Fitting a nanobody to a helical surface of Str. FM013

A surface that mixes nonpolar and charged side chains asks two things of a binder: to cover the greasy parts closely, and to leave the charges with either water or a partner. This largely helical site on Str. FM013, from Penicillium, poses that problem for a 116-residue nanobody. All structures and binding effects described here are computational predictions, with no experimental measurement behind them.

The target sequence, possibly one domain of the protein: MTRVTRWSDKEVTVAVYFTSRGVRPKSVRCLLKRRGFDRSCDAIESKVALVLKQHAHLRGPKGPKRRWDWRTVDGWIDDLLGSPESVNTLINITFEDAEDVASFAAS

The starting nanobody: QVQLQESGGGLVQPGGSLRLSCAASGDISSILAMGWYRQSPGKQRELVATILDDGIALHVYSVKGRFTISRENAKNAWYLQMNSLKPEDTGVYYCHALLSGRRKSWGQGTQVTVSS

In silico complex, binder last:
């Protein structure tokens, strides 16, 4: 039986953090690539959906425009990686990151 | 062809708040993203927060929960609300526009000093 490529905690951190802030899969893919991770947009969407299924508390109160609970997400990510400094190196946006995200929004 | 003017900097005690403003003029339709950068003494200029044309706001981890970037479309103005300020937030804060065609525009900077 063929095993699906396992996501590292670092890859999950990038995908969940930026998706929770509204970054679209195309842009999340670019952010992952700049950090050395190669995932398709479909893989990103599927992984984030699985995380939310397993950890429903990462979302805020239900309502017409239900949002992610950023405080809970950040705590969850800190626990996942075991240190805030490891998280910082992955989620700090560079100038190049901002250009990539903005370029996809404009196209 | 975009001019940026910052305001709102100053001297504040630790735990205090400031609101920085950035007013844009010129070819506003060319703006793809706006950002706030800061430069601390002896360090390189670093991104603090950016906001995309569609309203998505992103903040660096060190300021999350304390700083909020926002946009007021009717005034072509962008803001950085800075709460719970710490001495390490001291520096010159720059407004930055990423423009179509990979062009860039910088403001002149506004000093923020967090000290007792």
């Amino acid at each position: 039986m063929t095993r699906v490529t396992r996501w590292s905690d670092k890859e999950v951190t990038v995908a969940v953090y930026f998706t929770s802030r509204g970054v679209r899969p195309k842009s999340v893919r670019c952010l992952l690539k700049r950090r050395g991770f190669d995932r398709s947009c479909d893989a990103i969407e599927s992984k984030v959906a699985l995380v939310l299924k397993q950890h429903a508390h990462l979302r805020g109160p239900k309502g017409p425009k239900r949002r992610w609970d950023w405080r809970t997400v950040d705590g969850w990510i800190d626990d996942l990686l075991g240190s805030p400094e490891s998280v910082n190196t992955l989620i700090n946006i560079t100038f190049e990151d901002a250009e990539d995200v903005a370029s996809f929004a404009a196209s | 062809q975009v001019q940026l003017q910052e305001s709102g900097g100053g001297l504040v005690q630790p735990g205090g708040s400031l609101r920085l403003s950035c007013a844009a003029s010129g070819d506003i339709s060319s703006i793809l993203a706006m950002g706030w950068y800061r430069q601390s003494p002896g360090k390189q200029r670093e991104l603090v927060a950016t906001i995309l044309d569609d309203g998505i706001a992103l903040h660096v981890y060190s300021v999350k929960g304390r700083f909020t970037i926002s946009r007021e479309n009717a005034k072509n103005a962008w803001y950085l609300q800075m709460n719970s300020l710490k001495p390490e937030d001291t520096g010159v804060y720059y407004c930055h526009a990423l423009l179509s065609g990979r062009r860039k525009s910088w403001g002149q900077g506004t000093q923020v000093t967090v000290s007792s």

Numbering runs sequentially along each chain and follows no antibody scheme. At the outset, the binder's CDR2 rests against target G22, V23, I93, V101 and A102, while CDR3 meets target F95 and forms salt bridges to target E99. Framework residues take part too: binder Y61 lies on target V87, N88 and I91, and binder K64 pairs with target D74. Each round makes one replacement in the reference, the best design so far.

The first round makes L52D in CDR2, where the leucine touches target V101 and A102. For binding to the target, the replacement is predicted to be beneficial, and it enters the reference. The aspartate touches only A102, but binder I56 now reaches target V101, binder L47 meets target T94, and binder D54 forms a salt bridge with target R24. The smaller, polar side chain may let its neighbours settle more favorably.

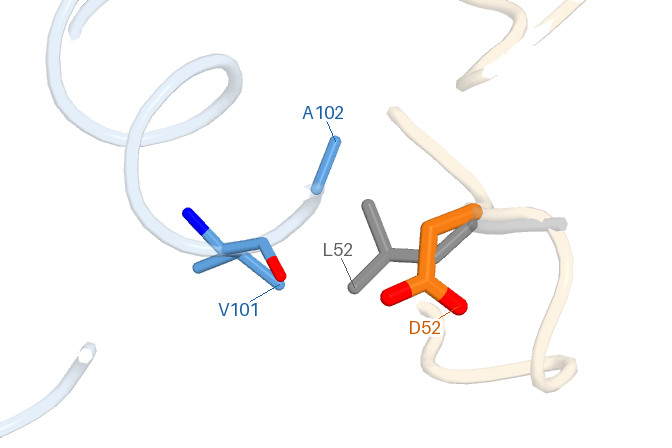
L52D beside target V101 and A102, with the old side chain gray, the new one orange and target residues blue. These views use one predicted model apiece and draw its polar contacts as dashes; the discussion ignores those that don't recur across predictions.

Next comes I56L, at a CDR2 isoleucine lying against target G22, V23 and V101. The variant looks like a worse binder than the reference in the prediction, so isoleucine stays. Leucine keeps G22 and V23 but misses V101. Binder D52 also leaves target A102 and binder L58 leaves target F18, although binder K104 gains a salt bridge to target E99. Since the two side chains are isomers, the position of the branch probably matters.

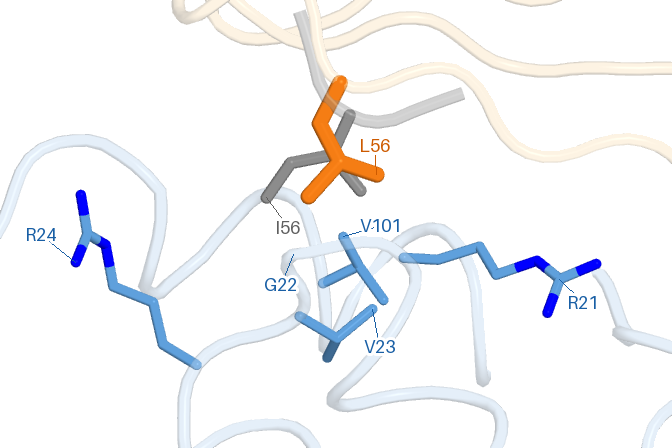
I56L with target R21, G22, V23, R24 and V101.

S100Y alters a CDR3 serine that has no steady contact with the target. With it introduced, predicted affinity holds about level, and serine is retained. The tyrosine finds no lasting partner either, and binder I56 slips off target V101. An aromatic ring seems to offer little where it has nothing to lie against.

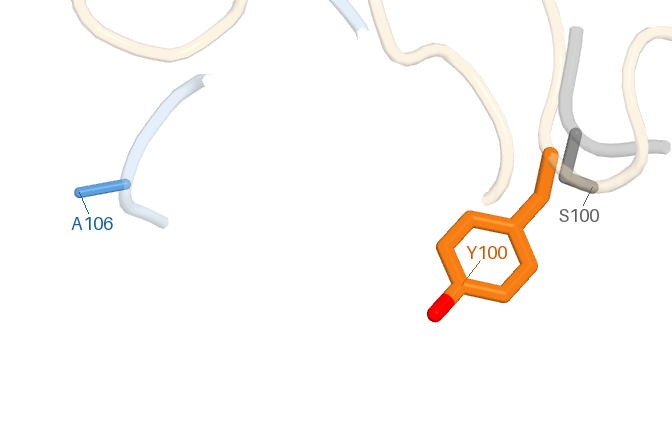
S100Y with target A106.

A57T changes a CDR2 alanine that only grazes target R21. The modelled interaction is undermined, and the replacement is dropped. Threonine makes no steady contact. Binder D52 and D54 now touch target A105, while binder L47, D52 and I56 lose target T94, A102 and V101, respectively. The branched side chain may act indirectly, by shifting the loop.

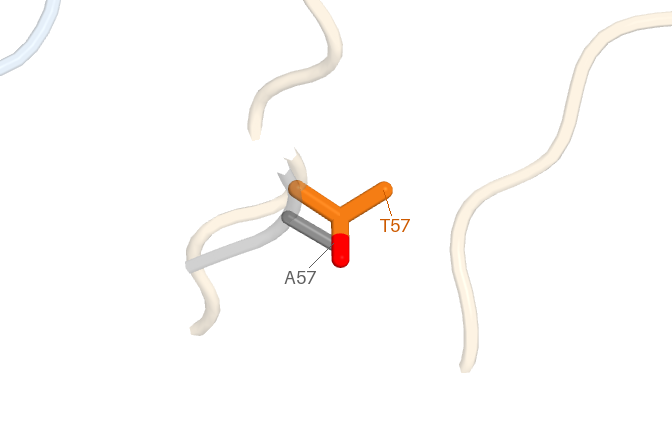
A57T, with no target residue near enough to be drawn.

In CDR3, K104R replaces a lysine resting on target F95. We would expect binding to be stronger than the reference's, and the arginine is carried forward. It rests on the same ring, and binder D54 gains contact with target A105. Its flat guanidinium group may suit an aromatic face better while preserving the positive charge, though the contacts alone do not establish this.

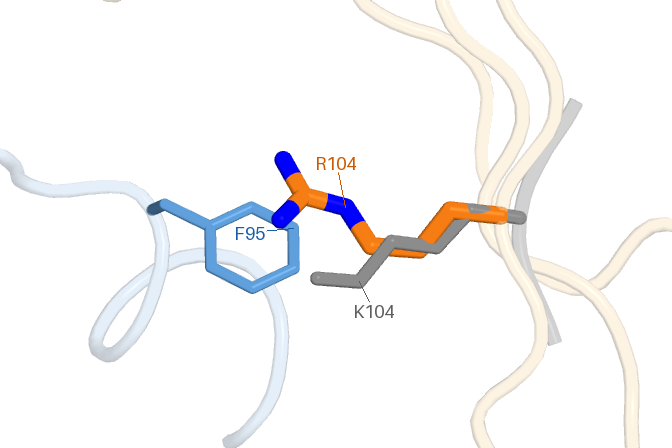
K104R with target F95.

T50P is made at a CDR2 threonine that sits against target A98. Carrying it, the complex is predicted to be far less stable than the reference, so threonine remains. No reliable binding arrangement emerges. Proline removes a backbone hydrogen-bond donor and restricts the chain, which could distort the strand leading into the loop.

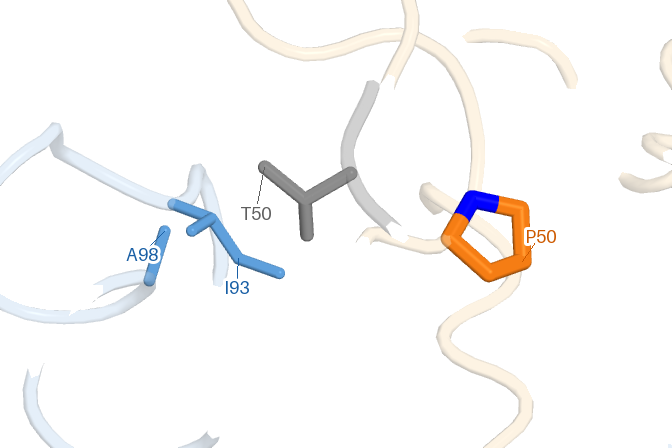
T50P with target I93 and A98.

D54N removes the charge from a CDR2 aspartate that pairs with target R24 and touches target A105. The predicted effect on binding is neutral, and the reference is unchanged. Asparagine merely brushes target A105 and A106. The lost salt bridge apparently contributes little, as is common for ion pairs exposed to water.

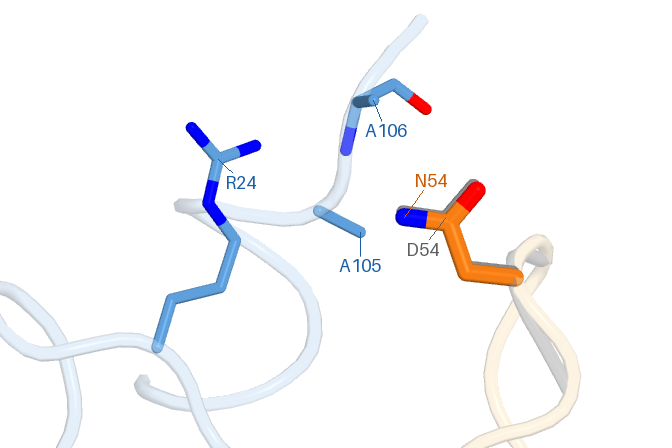
D54N with target R24, A105 and A106.

R104W exchanges the binder arginine on target F95 for tryptophan. The variant looks like a far worse binder in the model and is set aside. It cannot be placed on the target with confidence. Pairing two aromatic rings is plausible in principle, but this position may need a flexible, positive side chain, with acidic target E99 nearby.

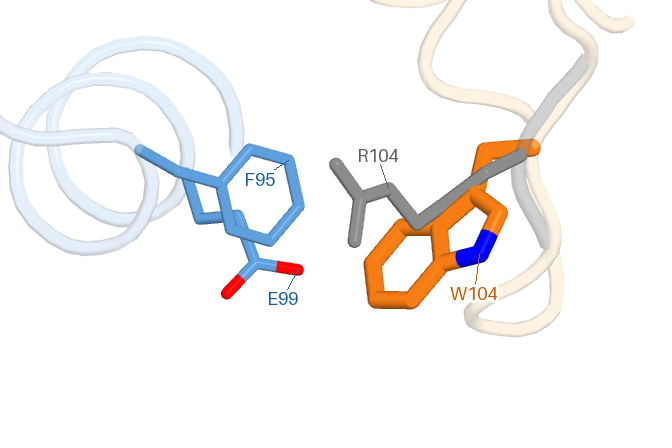
R104W laid onto the earlier design's pose, with target F95 and E99.

A33M lengthens a CDR1 alanine that scarcely reaches target A102. With methionine introduced, predicted affinity rises sharply, and this variant becomes the reference. The new side chain lies across target F95, A98 and A102. Binder L58 gives up target R21 and V23, and binder K64 no longer sits near the like charge of R21. Methionine probably fills space that alanine leaves empty, bending to cover nonpolar surface along successive helical turns.

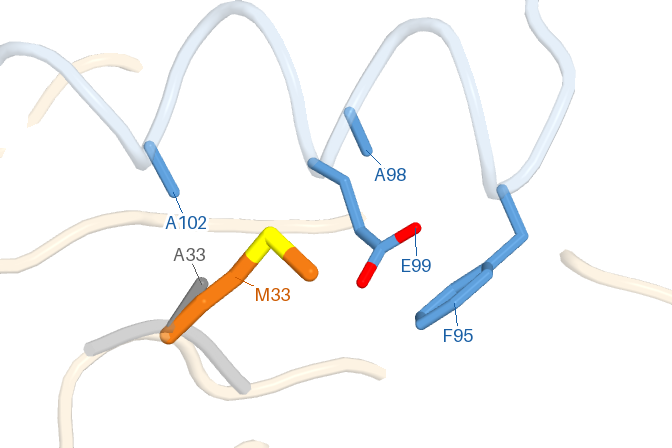
A33M with target F95, A98, E99 and A102.

T50Y returns to the binder threonine against target A98. The computed interaction is severely undermined, and threonine again stays. The model finds no dependable pose. Tyrosine may simply be too large for the space. Together with the proline result, this suggests a need for both a compact side chain and an ordinary backbone.

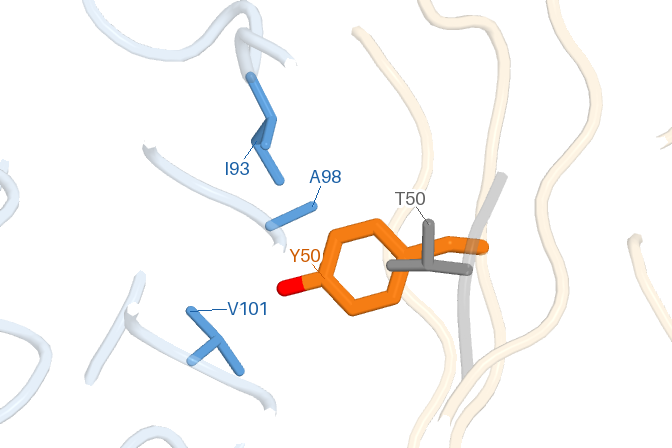
T50Y with target I93, A98 and V101.

L58S shortens a CDR2 leucine that contacts target F18, I93 and V101. We would expect binding to be far weaker than the reference's, so leucine is kept. How the variant would sit on the target is uncertain. Leucine joins nonpolar groups from separate stretches of the target chain, and a small hydroxyl-bearing residue would likely leave a cavity among them.

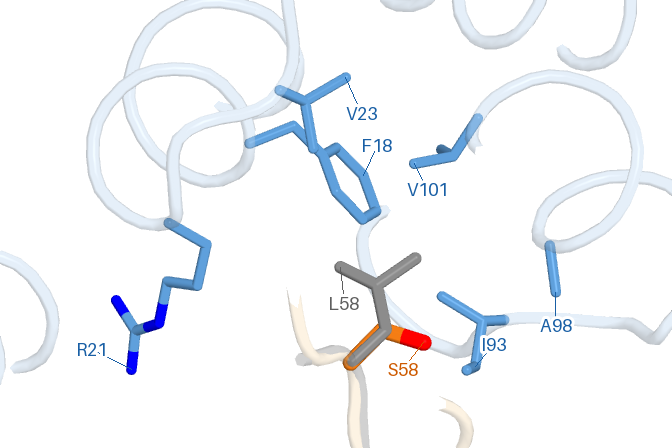
L58S laid onto the earlier design's pose, with target F18, R21, V23, I93, A98 and V101.

R104Y puts tyrosine in place of the binder arginine that rests on target F95. The modelled complex appears far less stable than the reference, and arginine remains. Tyrosine has no steady target contact. Binder H96 takes up contact with F95 as binder M33 loses it, and binder L58 meets target R21. Both aromatics thus fare poorly where lysine and arginine serve, supporting the inference that length, flexibility and positive charge matter here.

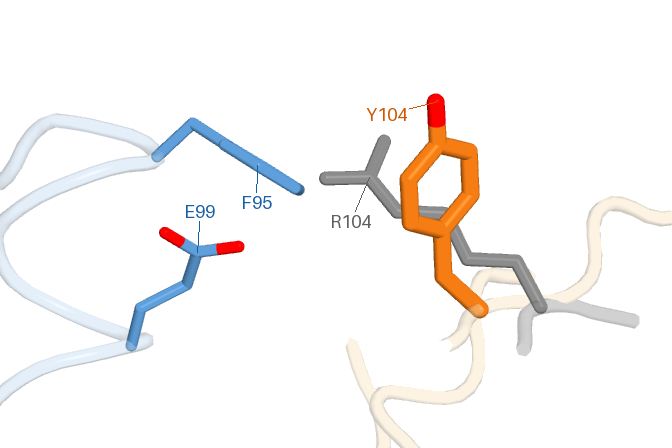
R104Y with target F95 and E99.

D52V makes a nonpolar residue of the binder aspartate touching target A102. The replacement is predicted to be strongly detrimental and is not kept. Valine touches target V101, A102 and A105, binder Y37 gains target F95, and binder L58 gains target R21 and V23. However, binder M33, L47 and D54 lose target F95, T94 and A105, respectively. Wider local contact may come at the price of a poorer fit overall.

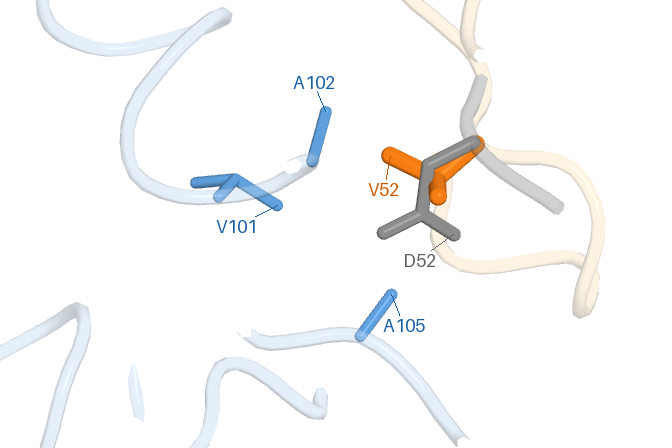
D52V with target V101, A102 and A105.

D54R reverses the charge of the binder aspartate that now touches target A105. In the prediction, the variant looks neither better nor worse than the reference, which keeps aspartate. Arginine contacts both A105 and target R24, despite sharing the latter's charge. With negative, neutral and positive residues faring alike, this position probably has enough room and water to accommodate each.

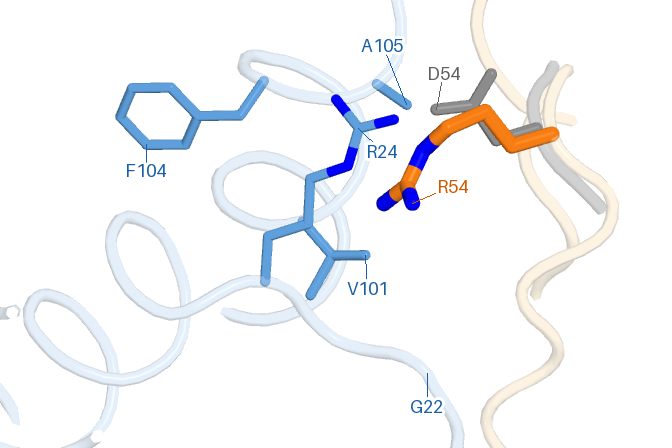
D54R with target G22, R24, V101, F104 and A105.

D52R reverses the charge of the binder aspartate beside target A102. Predicted affinity falls steeply, and aspartate stays. Arginine lies on target V101 and A105. Binder M33 trades target F95 for V101, and binder L47 and T50 lose target T94 and A98, though binder Y37 and L58 gain target F95 and R21. Leucine, valine and arginine all reach V101 from this position and all trail aspartate, so crowding there may displace the binder. A benefit from the negative charge is also possible.

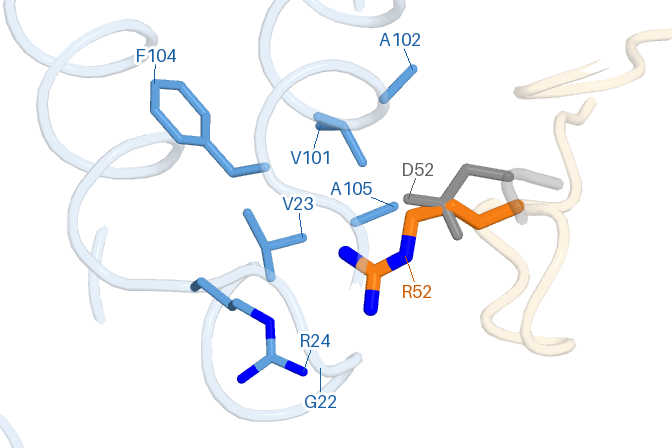
D52R with target G22, V23, R24, V101, A102, F104 and A105.

I56N places an amide where the binder isoleucine touches target G22 and V101. The predicted interaction is badly undermined, and isoleucine is retained. No trustworthy pose is obtained. Leucine changes only the shape at this position, whereas asparagine also gives up nonpolar character, which may explain its heavier cost.

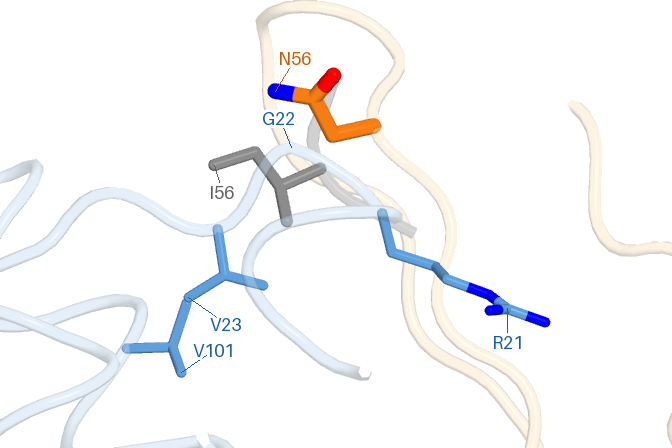
I56N with target R21, G22, V23 and V101.

The best design overall carries A33M+L52D+K104R. It is predicted to bind far better than the starting nanobody, and its interface is modelled with confidence.

Its sequence: QVQLQESGGGLVQPGGSLRLSCAASGDISSILMMGWYRQSPGKQRELVATIDDDGIALHVYSVKGRFTISRENAKNAWYLQMNSLKPEDTGVYYCHALLSGRRRSWGQGTQVTVSS

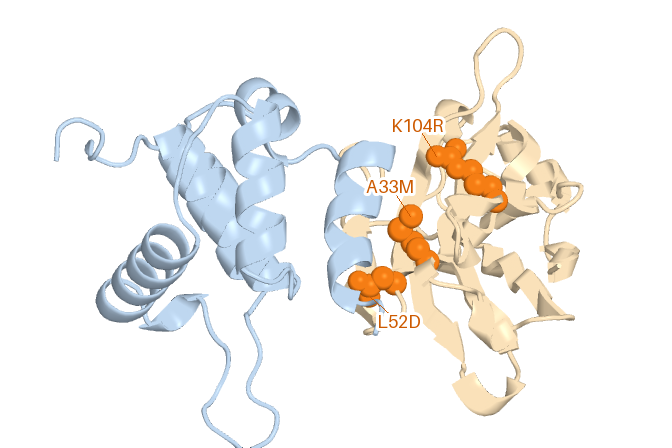
The final complex, with the target pale blue, the binder pale orange and the side chains changed by A33M+L52D+K104R as orange spheres.

The predictions favor a binder that covers this target's nonpolar surface with closely fitted aliphatic side chains: methionine at binder position 33 over target F95, A98 and A102, leucine at 58 against target F18, I93 and V101, and isoleucine at 56 against target G22 and V101. Beside these, they favor compact threonine at binder position 50, alanine at 57, aspartate at 52, and arginine at 104 on target F95. Binder L47 and V60 on target I93, binder Y61 with its backbone hydrogen bond to target N92, and the salt bridges from binder K64 and R102 to target D74 and E99 complete the modelled interface, though none is tested by replacement.

Binder positions 54 and 100 appear tolerant of the changes tried. The predictions argue against polar residues at binder positions 56 and 58, proline or tyrosine at 50, aromatics at 104, and leucine, valine or arginine at 52. Added bulk is favored where it appears to fill a gap without displacing the contacts around it.